# Mutating a nanobody against a RimJ/RimL acetyltransferase

The starting design is a nanobody (VHH) of 125 residues that meets its target mainly through the CDR2 and CDR3 loops. The target is a RimJ/RimL-family protein N-acetyltransferase from Flavobacteriaceae, possibly a single domain of it.

Target sequence: MTTHIEQQLYSREILDVGVISLRPIHLDKDIDTIYKWITNPHAKYWGMLTSTKEEVYEAYYEIEKNPHHHTYIGMLDNEPIFLMERYKASEDIIGKHYHAHLNDYGMHILVAPVKQRIPKFTWHVFSTIINYFFSLPYVERVVVEPDVHNTKIHILNKKAGFVYQHEIKLASKIAALAFCTRETYKKALIKLTEK

Starting nanobody: QVQLVESGGGSVQAGGSLRLSCAASGNTKDLPTMGWFRQGPGKEREGVASIRRRRGRIYYTDSVKGRFTISQDNAKNTIYLQMNSLKPEDTAMYFCAGHDDPRGFRIDRDDMEYWGRGTQVTVSS

Predicted complex (target, then binder):
């Protein structure tokens, strides 16, 4: 009997933490988890706090049909811990607000609250996702456009070597555009392990 | 690259009916939401109805519920607004609108990225 097996796209073992991995969503199976995370108050910058479950389903159904936009569930060992979206910036609405390169790929991440404190947990998740993006040979620049008021994500972005550009006025937010390359990421990692 | 072209406007007596059409062209396969707005003389542009094109989910503003019906023909990339029991206060320029944000399924003027030029609807008493 063949069971439905969750297929990993990428994984990273972290000493004393576990294996962080990611897989594509399966919307009908994952909708309860996605809805719970997105409508939790800590997810206010995801922009769907007041959405109904049907509205969340409709949004991800549309995303799933877009060949340039991919949604993933992240795991710590076998426990779901984050939601991540990867999209081709030149084919996305953000690409109408800056000079998007063909090899610019956008990143959105939401880390679920954890029951037990794990030191540097959010950094482990964040760096694993960036490692995944740069494991794809066609990704030249990772693009982020977080709400200007999301101070926690700006700290993480700067730690990872995202270089901020300018603000963009979007329908629902004022966003701070930033880029990360393999070069700026590598330099940032070196700084974290040296002097 | 997305064009929205309205048609079907005109003059009608109160109690009458009109059917508006909006044909979408260009790169419309990723345009998940389309809808209708209207602007009456001296008034702000307001949402009327919207439709999520892939699954057909529909929203109406309260003032038109039961009188107006939004529908679509995805083979022609066209949405329609059937307006029945028209009143003089329905007199307005009617605009087709759309956006390609998968999270923007409400009929909010500020969320719309694409607009048609509009079609006039005049309802005489």
């Amino acid at each position: 009997m063949t069971t439905h097996i969750e297929q990993q796209l990428y994984s990273r073992e972290i000493l004393d933490v576990g294996v962080i991995s990611l897989r594509p969503i399966h919307l009908d199976k994952d909708i309860d988890t996605i809805y719970k995370w997105i409508t939790n108050p800590h997810a206010k910058y995801w922009g769907m706090l007041t959405s109904t479950k049907e509205e969340v389903y409709e949004a991800y159904y549309e995303i799933e049909k877009n060949p340039h936009h991919h949604t993933y569930i992240g795991m710590l060992d076998n426990e779901p811990i984050f939601l991540m979206e990867r999209y081709k910036a030149s084919e996305d609405i953000i690409g109408k607000h800056y000079h998007a390169h063909l090899n610019d790929y956008g990143m959105h991440i939401l880390v679920a609250p954890v029951k037990q404190r794990i030191p540097k947990f959010t950094w482990h998740v964040f760096s694993t996702i960036i490692n995944y993006f740069f494991s794809l040979p066609y990704v030249e620049r990772v693009v982020v456009e977080p709400d200007v008021h999301n101070t926690k994500i700006h700290i993480l972005n700067k730690k990872a070597g995202f270089v901020y550009q300018h603000e963009i006025k979007l329908a629902s937010k004022i966003a701070a555009l930033a880029f990360c390359t393999r070069e700026t990421y590598k330099k940032a990692l070196i700084k974290l392990t040296e002097k | 690259q997305v064009q929205l072209v309205e048609s079907g406007g005109g003059s009608v007596q109160a109690g009458g009916s009109l059917r508006l059409s909006c044909a979408a062209s260009g790169n419309t396969k990723d345009l998940p939401t389309m809808g209708w707005f209207r602007q009456g003389p001296g008034k702000e542009r307001e949402g009327v109805a919207s439709i999520r094109r892939r699954r057909g989910r529909i929203y109406y503003t309260d003032s038109v519920k039961g009188r107006f019906t939004i529908s679509q023909d995805n083979a022609k990339n066209t949405i329609y607004l059937q307006m029945n029991s028209l009143k003089p206060e329905d007199t307005a320029m009617y605009f087709c609108a759309g956006h390609d944000d998968p999270r923007g399924f409400r009929i909010d003027r500020d969320d719309m990225e694409y607009w048609g030029r509009g079609t006039q609807v005049t309802v005489s008493s």

Every structure and outcome here comes from computation, with nothing measured. Numbering is sequential along each chain and follows no antibody scheme.

The nanobody's CDR2 arginines R54, R55 and R57 form salt bridges with E62, E58 and E54 on a target helix. In CDR3, P102 and F105 rest against the target's I63 and E55, R103 pairs with its E85, and D100 with its K96. Each candidate mutates the incumbent, the best design so far, and is compared with it.

## Candidate 1: R103Y+R106G

Q: What happens when two CDR3 arginines become tyrosine and glycine?

A: Predicted affinity is lower, and the starting design stays. R103 lies against the target's M48 and pairs with E85, while R106 has no lasting contact. The candidate cannot be placed reliably, so neither mutation can be singled out.

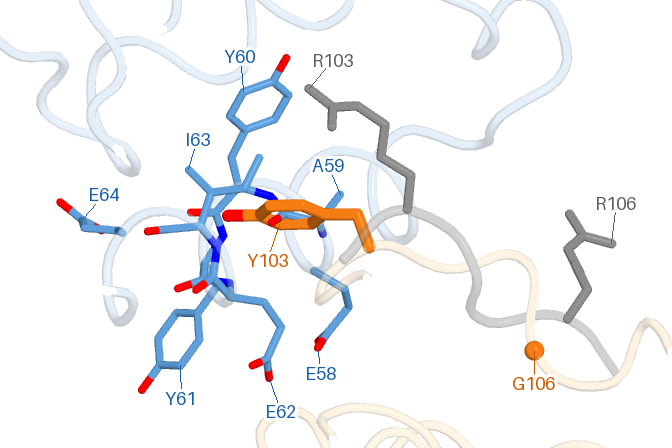
R103Y+R106G overlaid on the incumbent's pose near target residues E58 to E64, with old side chains gray, new ones orange and the target blue. These views use one predicted model apiece and draw its polar contacts as dashes; some don't hold up in repeat predictions, and the text doesn't count them.

## Candidate 2: K29S+R54S

Q: How does the design fare with serines in CDR1 and CDR2?

A: This pair lowers predicted affinity and is dropped. K29 makes no regular contact, but R54 lies along the target's Y61, E62 and K65. Losing its salt bridge to E62 may matter in this background, though the candidate's position is too uncertain to tell.

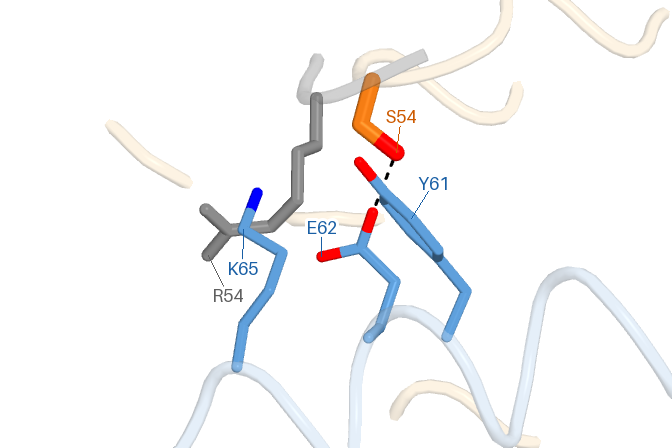
R54S beside the target's Y61, E62 and K65.

## Candidate 3: P32E+R52Y

Q: What do a CDR1 glutamate and a CDR2 tyrosine do?

A: They give lower predicted affinity, leaving the incumbent in place. P32 touches the target's E62, and R52 hydrogen-bonds to the backbone of its E58. No dependable binding mode emerges; adding negative charge and removing positive charge plausibly suits this acidic helix poorly.

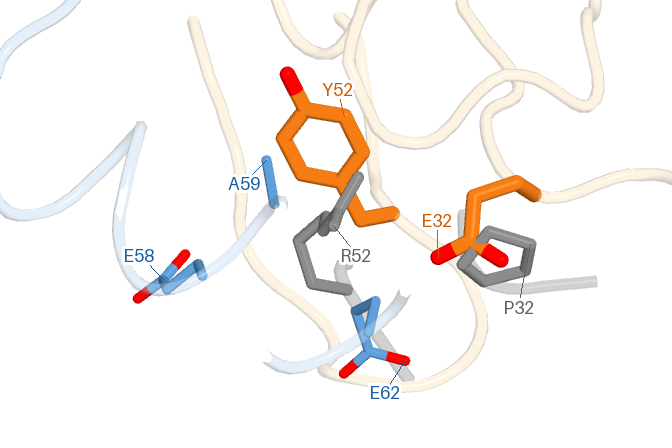
P32E+R52Y with the target's E58, A59 and E62.

## Candidate 4: P32R+P102V+E113N

Q: What follows from replacing two prolines and a CDR3 glutamate?

A: Predicted affinity is higher, and this becomes the incumbent. R32 forms a salt bridge with the target's E62, which proline only touched. V102 keeps the hydrophobic contact with target I63 and adds A59. Residue 113 leaves target I93 and just grazes A171.

CDR2 rearranges too: R52 replaces R54 in pairing with the target's E62, R57 switches from target E54 to E58, and R55 leaves target Y57. Better charge matching and nonpolar fit may both contribute.

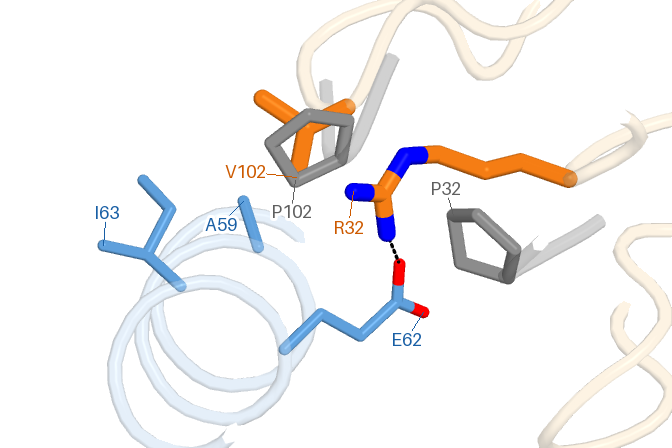
P102V and P32R against the target's A59, E62 and I63.

## Candidate 5: Y59F+F105V

Q: What if one aromatic residue loses its hydroxyl and another its ring?

A: Predicted affinity is much lower, so both are discarded. The nanobody's Y59 has no consistent partner here, whereas F105 covers the target's E55, E58 and A59. Valine may be too small to span that surface, although the candidate gives no reliable arrangement to inspect.

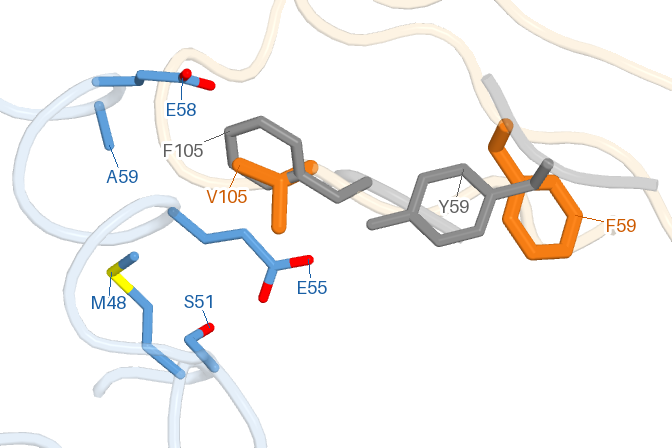
F105V+Y59F near the target's M48, E55, E58 and A59.

## Candidate 6: R52K+D101I

Q: How do lysine in CDR2 and isoleucine in CDR3 compare?

A: The incumbent holds, as the candidate's predicted affinity is far lower. R52 pairs with the target's E62, and D101 only brushes its S172. The new placement is unresolved. Lysine keeps the charge, so arginine's reach and hydrogen-bonding geometry may count, or D101I may be responsible.

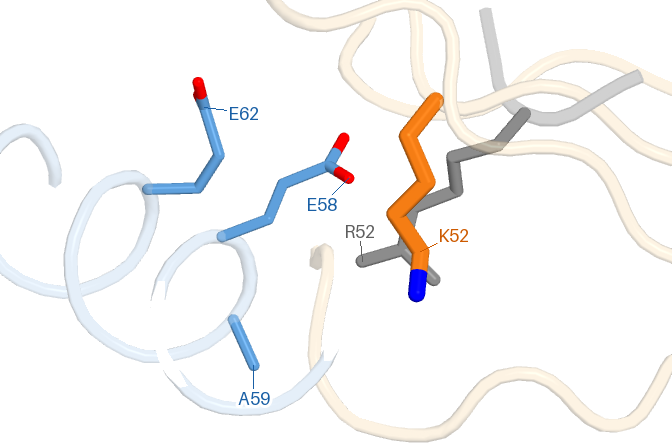
R52K beside the target's E58, A59 and E62.

## Candidate 7: R57H+R103Q

Q: What comes of trading two arginines for histidine and glutamine?

A: Much lower predicted affinity rules the pair out. R57 pairs with the target's E58, while R103 touches its M48, hydrogen-bonds to Y60 and pairs with E85. The complex no longer settles clearly, perhaps because these shorter, largely neutral replacements cannot maintain those contacts.

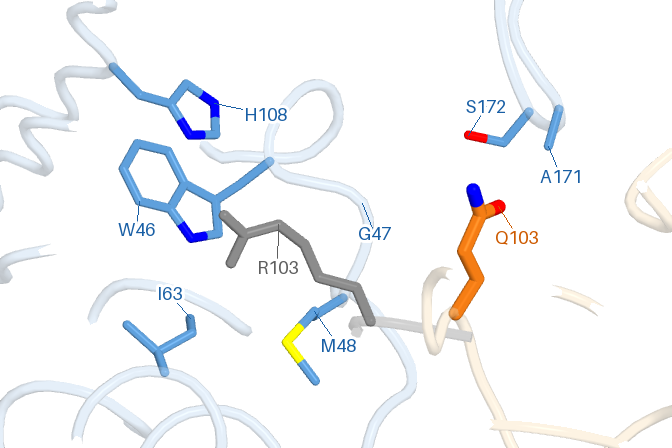
R103Q superimposed on the incumbent's pose near the target's W46, M48, I63 and H108.

## Candidate 8: R32K+R57N+D100G

Q: What is the effect of one mutation in each CDR?

A: Predicted affinity falls far lower, and none is kept. R32 and R57 form salt bridges with the target's E62 and E58, and D100 skims its I93. With no trustworthy model of the candidate, one possible cause is the charge lost at position 57, which histidine also largely removes.

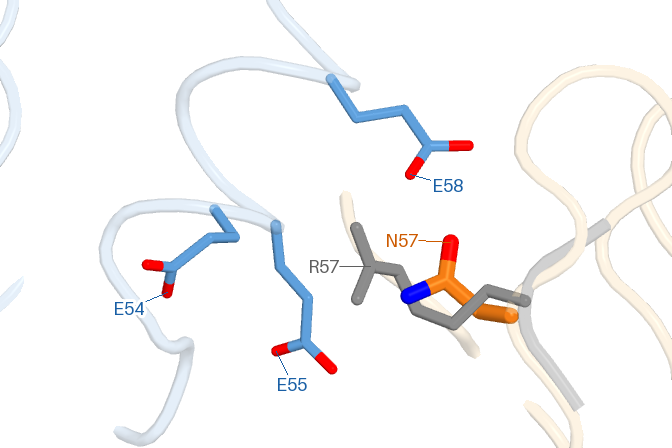
R57N laid over the incumbent's pose by the target's E54, E55 and E58.

## Candidate 9: R52Y+R54G+F105W+D110R

Q: How does the interface respond to these four changes across CDR2 and CDR3?

A: The set is rejected with far lower predicted affinity. R52 pairs with the target's E62, R54 leans on its Y61 and E62, F105 covers its helix, and D110 has no stable partner. The candidate's docking is uncertain. Tyrosine removes a charge and tryptophan may crowd the helix, but neither is tested alone.

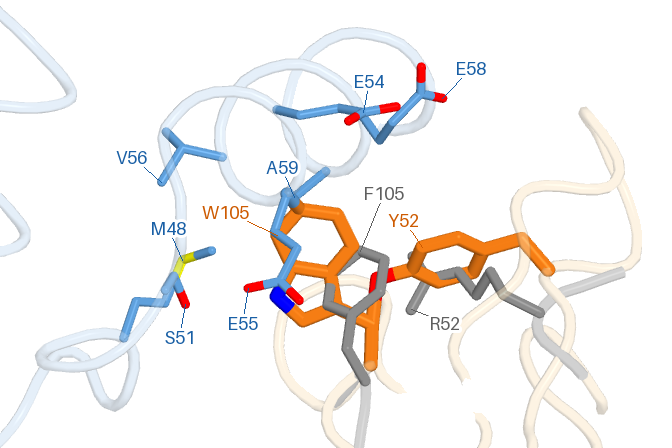
F105W and R52Y near the target's M48, E55, E58 and A59.

## Candidate 10: R52E+R54N+N113G

Q: What does a charge reversal do alongside two smaller side chains?

A: Together they make predicted affinity much lower, and the incumbent stays. R54 rests on the target's Y61 and E62, and N113 hardly reaches its A171. No clear placement results. Glutamate at nanobody position 52 would probably repel target E62, which the arginine attracts.

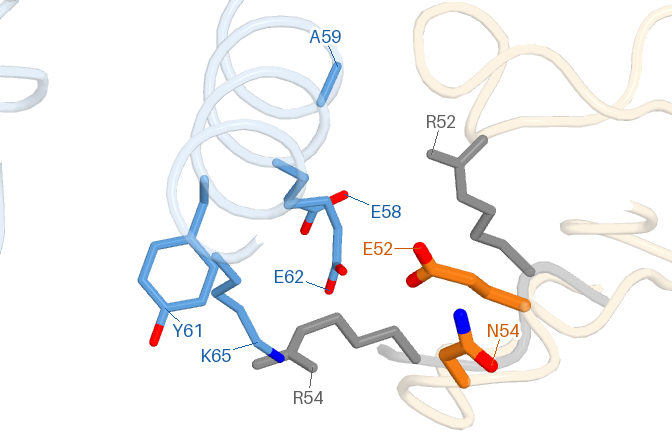
R52E and R54N facing the target's E58, Y61, E62 and K65.

## Candidate 11: D30N+D101N+R103S+N113D

Q: Where do three neutralized charges and a new aspartate leave the design?

A: Its predicted affinity is far lower, so nothing carries forward. D30 pairs with the target's K96 and R103 with its E85; D101 and N113 make only marginal contact. The fit is undefined, but asparagine cannot keep a salt bridge, and serine probably leaves the space beside target M48 empty.

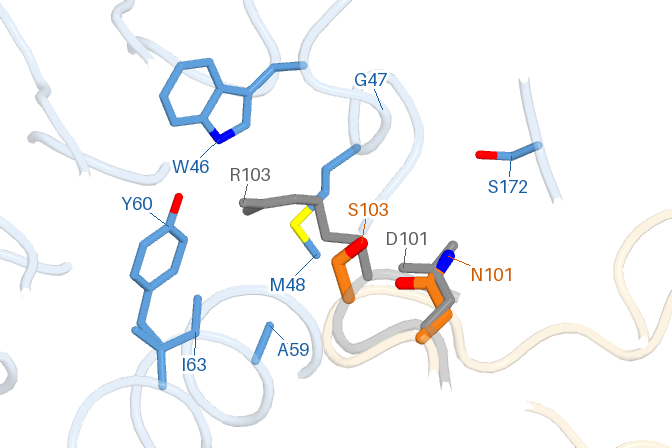
R103S and D101N overlaid on the incumbent's pose near the target's W46, M48, Y60 and S172.

## Candidate 12: R54S+D111N

Q: What results from a CDR2 serine with a CDR3 asparagine?

A: Higher predicted affinity makes this the new incumbent. S54 gives up arginine's contact with the target's Y61 but hydrogen-bonds to its E62. N111 sits against target A171, which aspartate only grazed, and F105 gains target M48.

R54S is also in candidate 2, so context matters. With R32 and R52 now pairing with target E62, the charge at position 54 may be dispensable, though the accompanying mutation differs too.

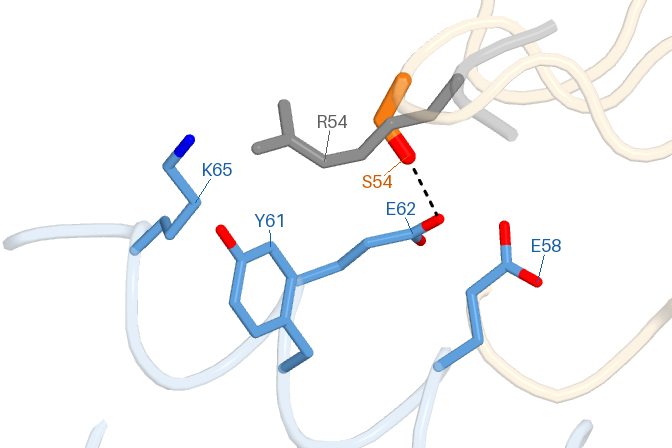
R54S among the target's E58, Y61, E62 and K65.

## Candidate 13: L31I+G104A

Q: What do two modest aliphatic changes bring?

A: Predicted affinity comes out higher, and both are adopted. Residue 31 has no persistent contact before or after, and A104 adds only a faint touch on the target's S172. D30 gains target I93, while F105 loses target M48. These contacts do not explain the gain.

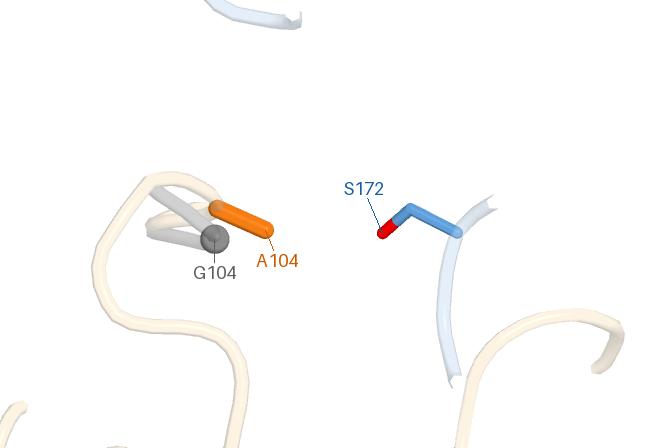
G104A next to the target's S172.

## Candidate 14: R57K+R103Y+R106G+D108K

Q: What happens when three arginines and an aspartate change together?

A: The candidate has higher predicted affinity and takes over. Y103 lies against the target's M48, I63, E85 and H108. It loses arginine's contact with target W46 and hydrogen bonds to Y60 and H108, and replaces the E85 salt bridge with a hydrogen bond. A ring with a polar tip plausibly suits this mixed site.

K57 pairs with target E54, and R55 takes up target E58. G106 forfeits a salt bridge to target E55, and K108 brushes target T50. F105 regains target M48, while hydrogen bonds from S54 to target E62 and from D101 to target S172 disappear. Since R103Y+R106G lowers predicted affinity in candidate 1, the gain appears to depend on the surrounding mutations.

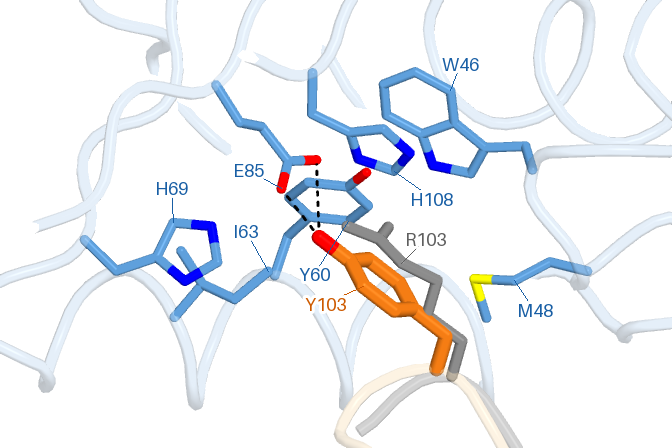
R103Y surrounded by target residues including M48, I63, E85 and H108.

## Candidate 15: S54R+D110E+N113Q

Q: What if arginine returns to position 54 and two CDR3 side chains lengthen?

A: Predicted affinity is lower, and the incumbent remains. R54 touches the target's E62 and K65 but lacks the hydrogen bond that S54 now makes to its E58. E110 skims target A171 and S172 as aspartate does, and Q113 sits more firmly on A171. K57 loses its salt bridge to target E54, and D100 leaves target I93. These losses may outweigh the added contact.

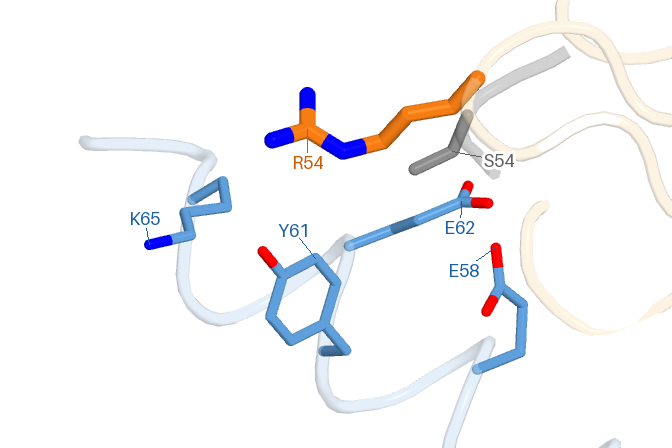
S54R alongside the target's E58, Y61, E62 and K65.

## The final design

Candidate 14 is the best overall, with a confidently modelled interface and much higher predicted affinity than the start. It carries L31I+P32R+R54S+R57K+P102V+R103Y+G104A+R106G+D108K+D111N+E113N.

Final nanobody: QVQLVESGGGSVQAGGSLRLSCAASGNTKDIRTMGWFRQGPGKEREGVASIRRSRGKIYYTDSVKGRFTISQDNAKNTIYLQMNSLKPEDTAMYFCAGHDDVYAFGIKRDNMNYWGRGTQVTVSS

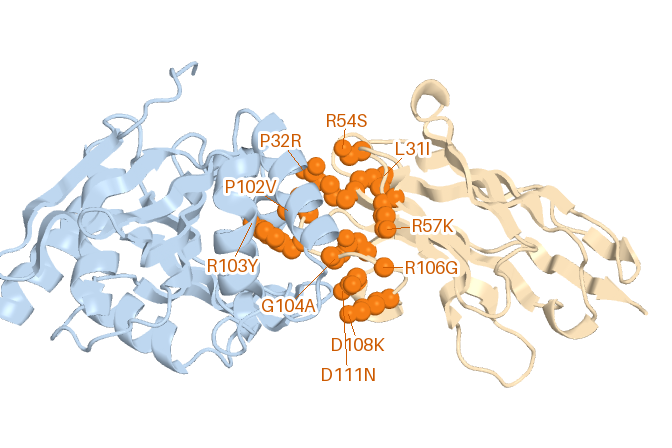
The whole final complex, with the target pale blue, the nanobody pale orange and side chains that differ from the start as orange spheres.

## What this target wants

The predictions favor positive charge along the target's acidic helix: nanobody R32 and R52 at E62, R55 at E58, and K57 at E54. With these in place, a small polar S54 appears sufficient, and the nanobody's Y59 hydrogen-bonds to target E55. The target's K96 calls for the opposite charge, supplied by D30 and D100.

In CDR3, the models favor nonpolar V102 against target A59 and I63, and the F105 ring across target M48 and the helix. Position 103 seems to need a large side chain with a polar tip that reaches target E85: arginine or, in the final background, tyrosine.

They disfavor candidates that replace R52 or F105, put acid at position 32, neutralize position 57, or shrink position 103 to glutamine or serine. Every candidate combines mutations, so these preferences are inferences, best rechecked in each new background.